Tuning a minibinder against a Bacteroidota PIN domain nuclease

The starting design is a 63-residue minibinder that lays its second and third helices against a PIN domain nuclease from Bacteroidota.

Target sequence: MKILLDTHVFIWFAEDDPRLPDEMKRIIEKPWHQVCVSYATFWKIALMVQSGELPASASITEMMEQTIDNGIEIVPLKLEHISRLGTLESHHEEIFERMLAAQALAENLIIVSDNPVYQAYGVPKLWSTPK

Starting binder sequence: SEQEKLFKKIKNLIASISSGSAENQEEGQEELSRLIIEFDEKYGDDEQRKELFELFRDFYRNR

Computed backbone of the complex, before any changes:
């Protein structure tokens, strides 16, 4: 299965943050899944670092290299992704979530995220919290 | 087998949500996600995984 991490899930996974539920961490770590992260996620991270929302612990280039070294595929922006983005309704969401939805639809990816917007865009979404 | 029971439970839930008979569509989708995760935890290395995830993706694609 090809899965796409949303930006916060990627950050939590990379930092071993306990806000990522153990069940979701185990899904990401399974060897039979192809785990992906978007260039749009790195774009958002760069902006979050610039704004002070995230600490500058590593350069974007270093983060991308570490991602590849962990066996995670980085999904580039394709013309098809941009075209599909233009067809999605605005739900007062940030552009980055809409781009991830467009890429997931175009590439047949399942997203790992707690954001309900992906269901609104018709993107298959995996998320479970312990009760 | 327990694997076949879980697979059938997932298929039945998809059918229930698709027909609009579920009392709460969001609750149904949350339960579906939970069952998919359970299947992957227990049986994710089996080839039936591929059929299951196609059903999951098709459910969303056809909505």
């Amino acid at each position: 299965m090809k899965i796409l991490l949303d930006t916060h899930v990627f950050i939590w996974f990379a930092e071993d943050d306990p806000r990522l539920p153990d069940e979701m961490k185990r899904i990401i770590e399974k060897p039979w899944h192809q785990v992906c992260v978007s260039y749009a996620t790195f774009w958002k991270i760069a902006l979050m670092v610039q704004s002070g929302e995230l600490p500058a612990s590593a350069s974007i280039t270093e983060m991308m290299e570490q991602t590849i070294d962990n066996g995670i595929e980085i999904v580039p922006l394709k013309l098809e992704h941009i075209s599909r983005l233009g067809t999605l309704e605005s739900h007062h969401e940030e552009i980055f979530e809409r781009m991830l939805a467009a890429q997931a639809l175009a590439e047949n990816l399942i997203i790992v995220s707690d954001n309900p917007v992906y269901q609104a865009y018709g993107v298959p979404k995996l998320w479970s919290t312990p009760k | 087998s327990e694997q076949e029971k879980l697979f059938k439970k997932i298929k039945n839930l998809i059918a229930s949500i698709s027909s609009g008979s579920a009392e709460n569509q969001e609750e149904g989708q949350e339960e579906l996600s939970r069952l998919i995760i359970e299947f992957d935890e227990k049986y994710g290395d089996d080839e039936q995984r591929k059929e299951l995830f196609e059903l999951f993706r098709d459910f969303y694609r056809n909505r």

On binder helix 2, I37 rests among target M24, I27, W127 and S128, D40 hydrogen-bonds to target W32 and H33, and E41 forms a salt bridge with target R26. Helix 3 presents a row of aromatic rings: F53 against target M1 and H33, F56 against target I110, P124 and L126, and Y60 along target G122 to P124.

All structures and binding changes here are computed predictions, not laboratory measurements. Each variant is made from the best design so far and compared with it, and mutations always refer to the binder.

1. Q: What do I37S and D40Q do to binding?

A: They are predicted to weaken it greatly. The variant has no reliable pose, so only the old contacts can guide us. Serine probably cannot fill the space I37 occupies beside target M24 and I27, while glutamine changes the reach and charge of the group bonding to target W32 and H33. Either mutation could be responsible.

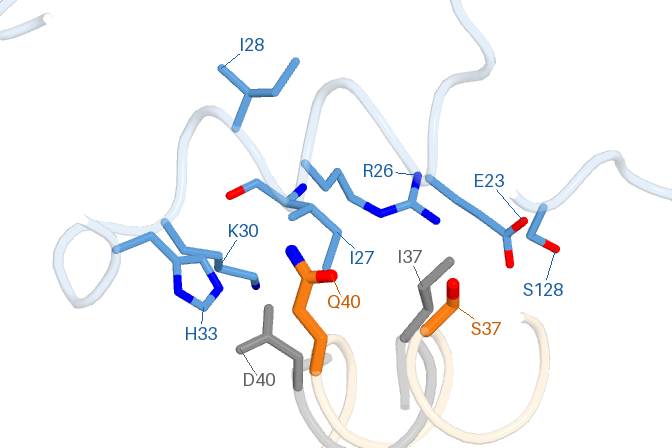
I37S and D40Q overlaid on the earlier pose near target I27, H33 and S128, with old side chains gray, new ones orange and target residues blue. Each close-up shows one of several predicted models, with close polar atoms joined by dashes; some don't hold up in repeat predictions, and the text doesn't count them.

2. Q: D40Y with R57I would impair recognition of the target. True?

A: True, predicted recognition is badly impaired, and no convincing complex emerges. A bulky tyrosine may not fit where D40 bonds to target W32 and H33. On helix 3, isoleucine may be too short to follow R57 across target I110 and P124.

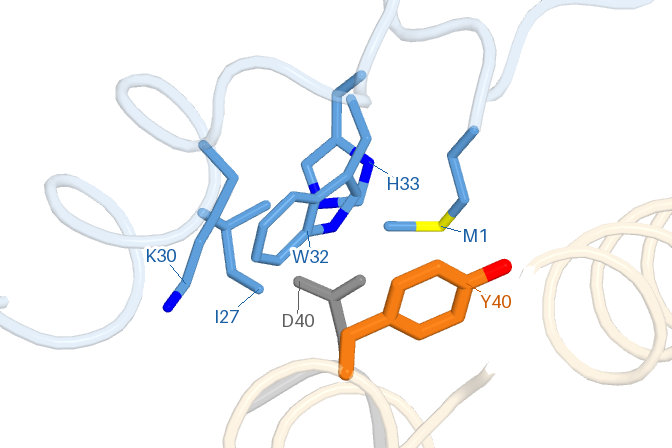
D40Y beside target I27, W32 and H33.

3. Q: Are I37V and F56W tolerated without loss of affinity?

A: No, predicted affinity falls, and the binder's placement becomes uncertain. Valine trims a carbon from the side chain facing target M24 and I27, while tryptophan enlarges the ring facing target I110, P124 and L126. A gap and crowding are both plausible, and this pair cannot distinguish them.

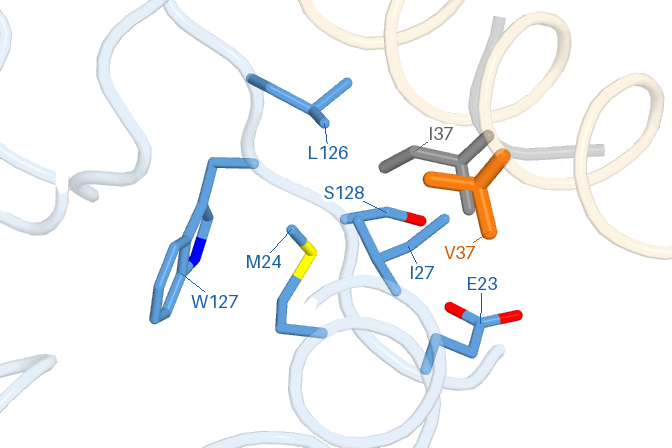
I37V among target M24, I27, W127 and S128.

4. Q: Would F53L with Y60M hurt how this binder sticks to the target?

A: Yes, it is predicted to hurt a great deal. Helix 3 gives up the rings that cover target M1 and H33 and target G122 to P124, and no dependable pose remains. Both replacements are hydrophobic, which suggests that shape matters as well as greasiness in at least one of these places.

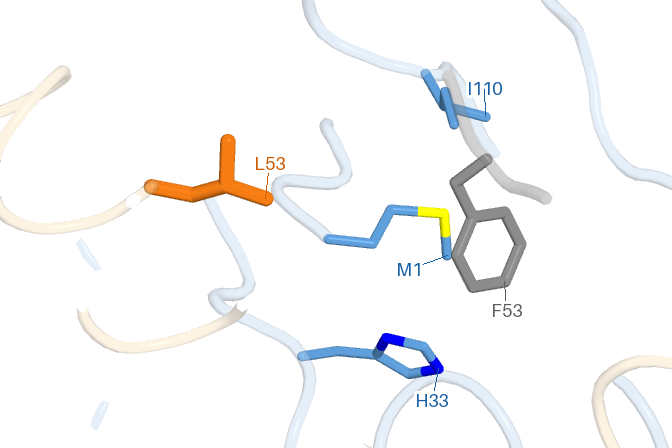
F53L overlaid on the earlier pose, with target M1, H33 and I110.

5. Q: Before F53K and R61A go on the order sheet, do they hurt binding?

A: Yes, modelled binding suffers heavily, leaving no trustworthy pose. Binder R61 only grazes target N108, so suspicion falls mainly on F53K, which puts a flexible, charged chain where a ring lay against target M1 and H33. That is an inference, since the mutations come together.

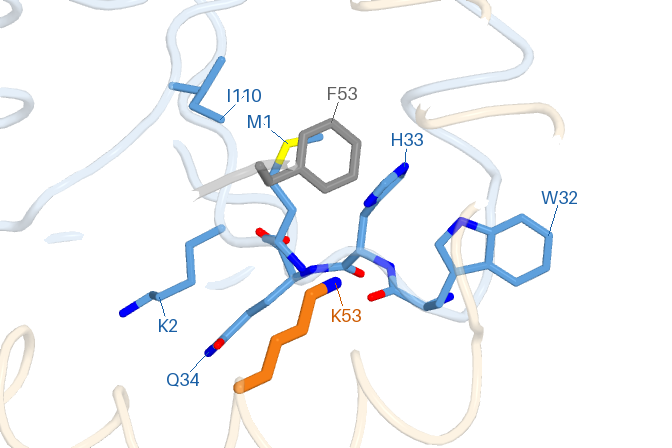
F53K overlaid on the earlier pose near target M1, H33 and I110.

6. Q: Could E30D and E41D cost the binder some of its grip?

A: No, the predicted grip tightens, and both are carried forward. Each shortens an acidic side chain on helix 2. D41 gives up packing against target R26 but keeps that salt bridge and adds one to target K30. D30 brushes target Q119 and T129, where E30 had no steady partner, and binder R34 gains a hydrogen bond to the target T129 backbone. Better charge pairing is a plausible cause, though it is not isolated.

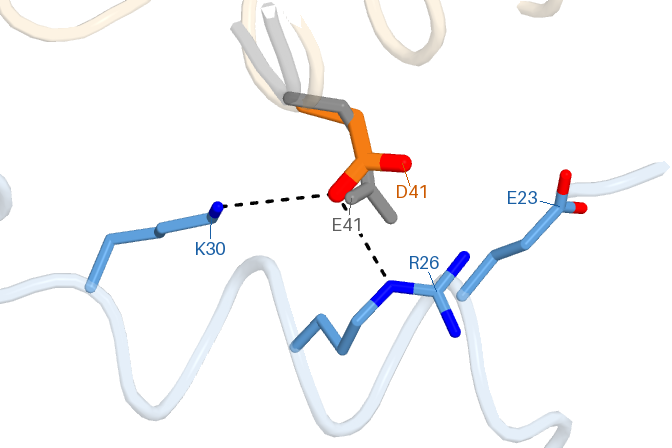
E41D with target E23, R26 and K30.

7. Q: What do R34N and F53P do to binding?

A: They weaken it sharply in the prediction, and the binder cannot be placed with confidence. Asparagine may fall short of the target T129 backbone that R34 reaches. Proline removes the ring lying on target M1, H33 and I110 and, lacking a backbone NH, probably disturbs helix 3 too.

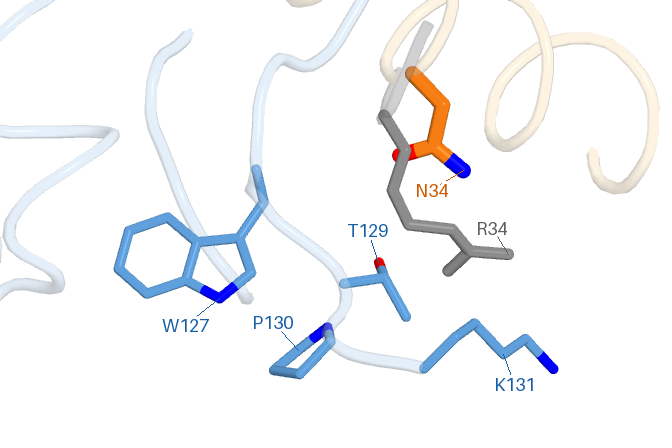
R34N near target W127, T129 and P130.

8. Q: R34Q with F56I would impair recognition of the target. True?

A: True, a large loss is predicted. Binder Q34 bonds to the backbone of target W127 instead of T129. Binder I56 keeps target I110 but loses P124 and L126, perhaps because a branched chain cannot span what the ring did. Binder F53 and R57 also slip off target I110, and new contacts along helix 2 evidently do not compensate.

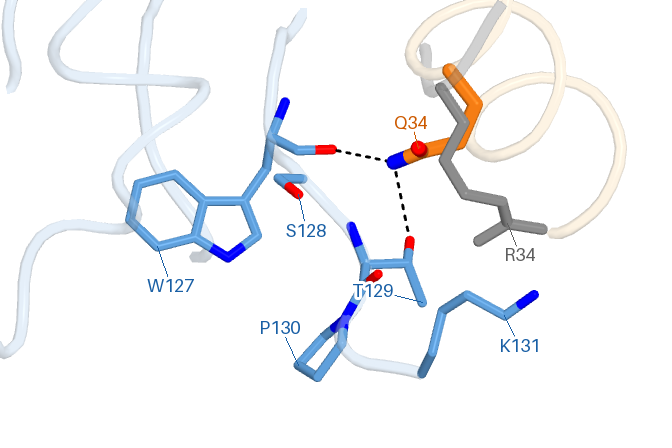
R34Q alongside target W127, S128 and T129.

9. Q: Are Q29L and I37V tolerated without loss of affinity?

A: Yes, predicted affinity even improves, and both are kept. L29 lies against target Q119 as glutamine did, now with a nonpolar surface. V37 retains target M24, I27 and S128, trading W127 for E23 and L126. Binder S33 gains a hydrogen bond to the target K125 backbone, while R34 loses its bond to target T129, so helix 2 may be settling differently. Valine's presence here points toward F56W as the problem in variant 3, although the backgrounds differ.

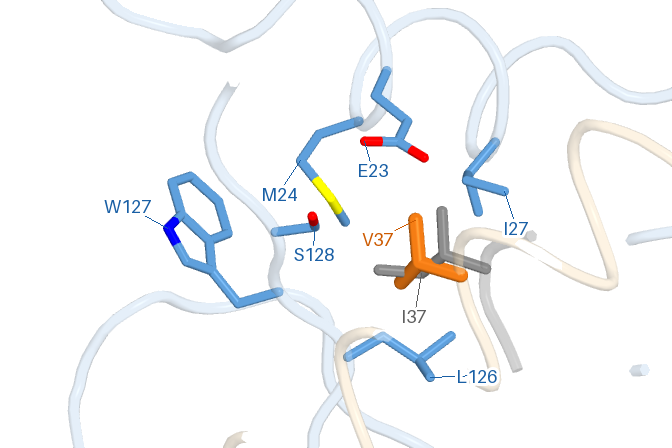
I37V with target E23, M24, I27 and L126.

10. Q: Would D40L with R57I hurt how this binder sticks?

A: Yes, it is expected to hurt severely, and no credible pose is found. Leucine's side chain cannot make the hydrogen bonds that D40 forms with target W32 and H33. Likewise, isoleucine has no polar tip to replace that of R57, which by now bonds to the target N108 backbone.

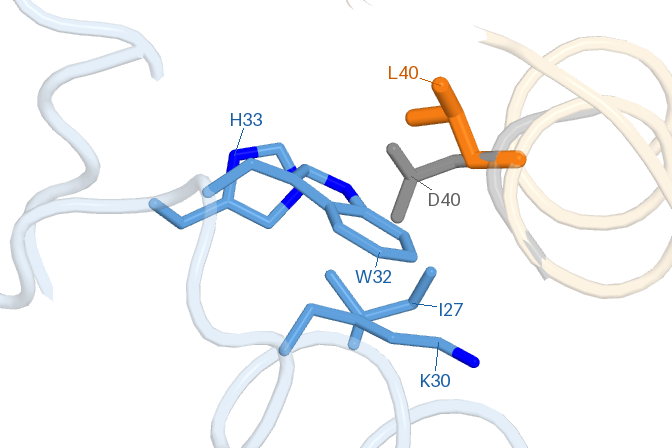
D40L overlaid on the earlier pose beside target I27, W32 and H33.

11. Q: Before D40E and R49F are ordered, do they hurt binding?

A: Yes, computed binding suffers greatly. E40 keeps the contacts with target I27, W32 and H33, while F49 on helix 3 leaves target W32 for M1. Binder R57 loses target M1 and its bond to target N108, although binder D30 gains a salt bridge to target K125. The longer acid or the new ring may displace helix 3; keeping the hydrogen bonds at position 40 is not enough.

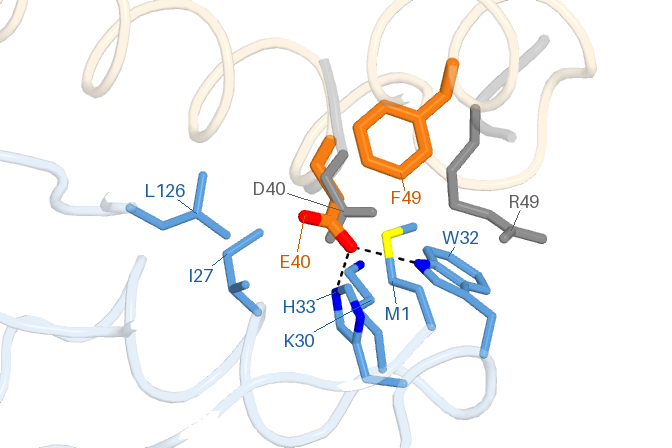
D40E and R49F with target M1, W32 and H33.

12. Q: Could D40E and D45F cost the binder some of its grip?

A: Yes, the predicted grip loosens drastically, with no well-defined pose. Both positions touch target W32, D40 from helix 2 and D45 from the following loop, so larger side chains may crowd it. Sharing D40E with variant 11 casts suspicion on glutamate without proving it responsible.

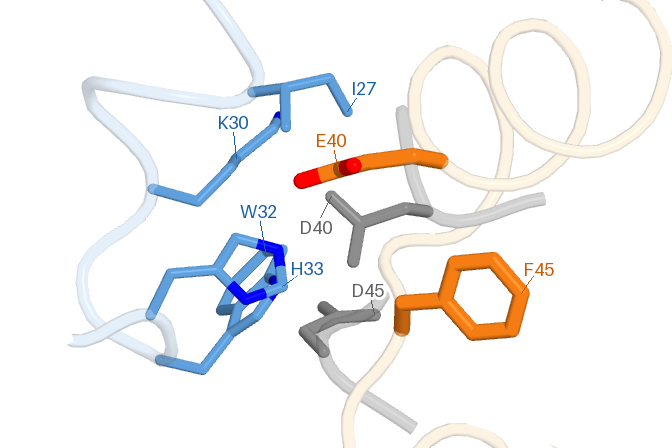
D40E and D45F overlaid on the earlier pose near target K30, W32 and H33.

13. Q: What do E26D and L29Y do to binding?

A: They are predicted to weaken it substantially. On helix 2, Y29 only skims target Q119, where leucine sat against it, and D26 swaps a faint touch on target P116 for one on Q119. Binder R57 also loses its bond to target N108. Tyrosine may fit poorly here, but these modest changes do not fully explain so large a drop.

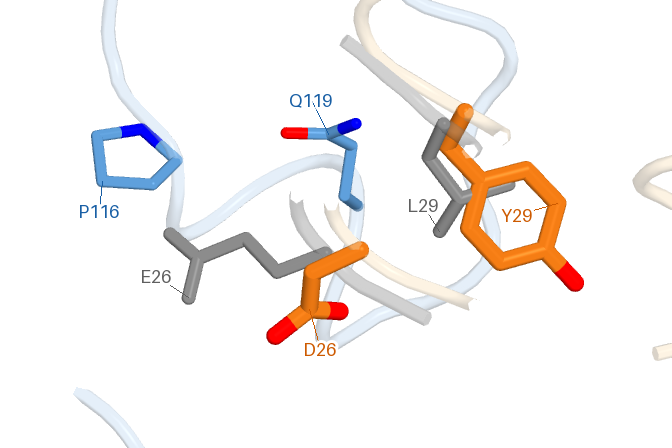
L29Y and E26D near target P116 and Q119.

14. Q: L29F with Y60L would impair recognition of the target. True?

A: True, modelled recognition is far poorer, and the pose is unresolved. Binder Y60 spreads across target Q119, G122, V123 and P124, a surface leucine probably cannot cover. F29 again brings a ring to the position facing target Q119, which may add to the damage.

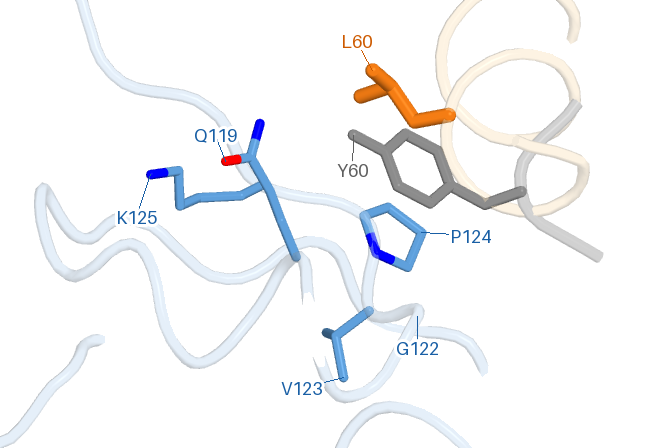
Y60L with target Q119, G122, V123 and P124.

15. Q: Are Y43W and R49G tolerated without loss of affinity?

A: No, predicted affinity drops. Position 43 on helix 2 has no lasting target contact with either ring. Glycine removes the packing of R49 against target W32 and tends to destabilize helices, making it the likelier cause, though tryptophan could affect the binder's own fold.

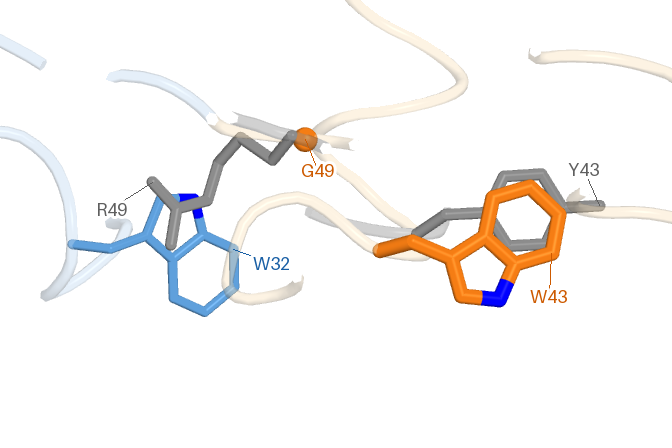
R49G and Y43W with target W32.

16. Q: Would E26Q with F56Y hurt how this binder sticks?

A: No, it is predicted to help, and both are carried forward. Q26 hydrogen-bonds to target Q119, whereas E26 merely grazed target P116. Y56 keeps target P124, trades I110 and L126 for K125, and hydrogen-bonds to that residue's backbone. Tyrosine thus preserves a flat ring while adding a hydroxyl. Either new bond could account for the gain.

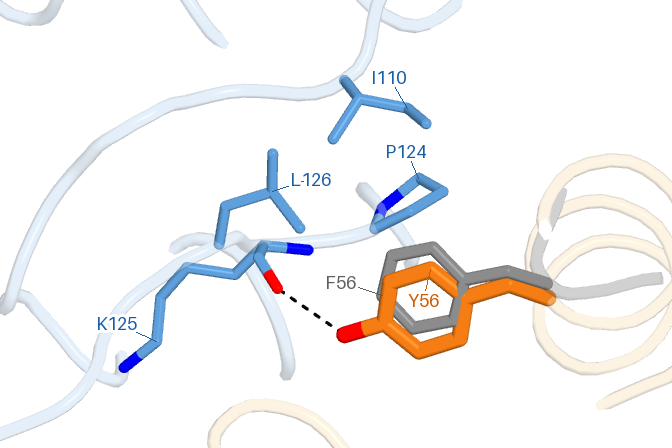
F56Y among target I110, P124, K125 and L126.

17. Q: Before L32A and F53A go on the order sheet, do they hurt binding?

A: Yes, predicted binding suffers badly. F53 reaches target M1, H33, I110 and L126, but alanine reaches only M1, probably leaving a hollow. Binder R57 also loses its hold on target M1 and the target N108 backbone. Position 32 has no steady target contact either way, though shrinking it could loosen the binder's fold.

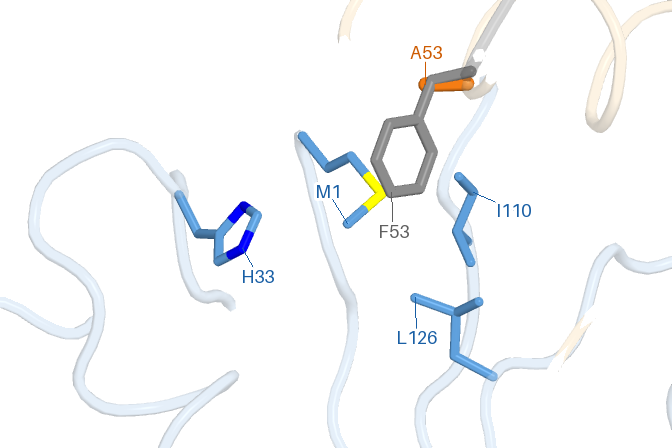
F53A with target M1, H33, I110 and L126.

The best design overall is variant 16, which carries E26Q, Q29L, E30D, I37V, E41D and F56Y. It is predicted to bind far better than the start, with a confidently modelled interface.

Final binder sequence: SEQEKLFKKIKNLIASISSGSAENQQEGLDELSRLIVEFDDKYGDDEQRKELFELYRDFYRNR

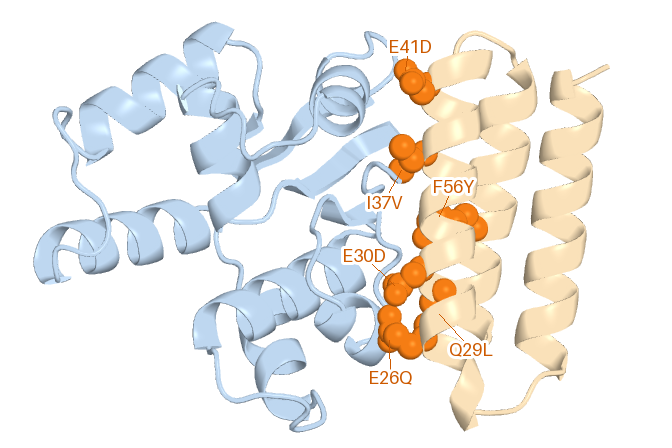
The whole final complex, with the target pale blue, the binder pale orange and side chains that differ from the start as orange spheres.

Because mutations come in pairs, the preference at any single position is an inference. On binder helix 2, the predictions favor a compact hydrophobic residue such as V37 against target M24 and I27, I36 against target L126, and S33 bonding to the target backbone. They favor short acids further along, D40 for target W32 and H33 and D41 for target R26 and K30, along with Q26 and L29 beside target Q119.

On helix 3, they favor an aromatic row: F53 over target M1, H33, I110 and L126, Y56 bonding to the target K125 backbone, and Y60 along target G122 to P124. Long arginines complete this face, R49 on target W32 and R57 at target N108 and I110. The changes to avoid, going by the predicted losses, are replacing binder D40 even with glutamate, removing the rings at 53, 56 or 60, giving up either arginine, and placing serine at 37, tryptophan at 56 or an aromatic ring at 29.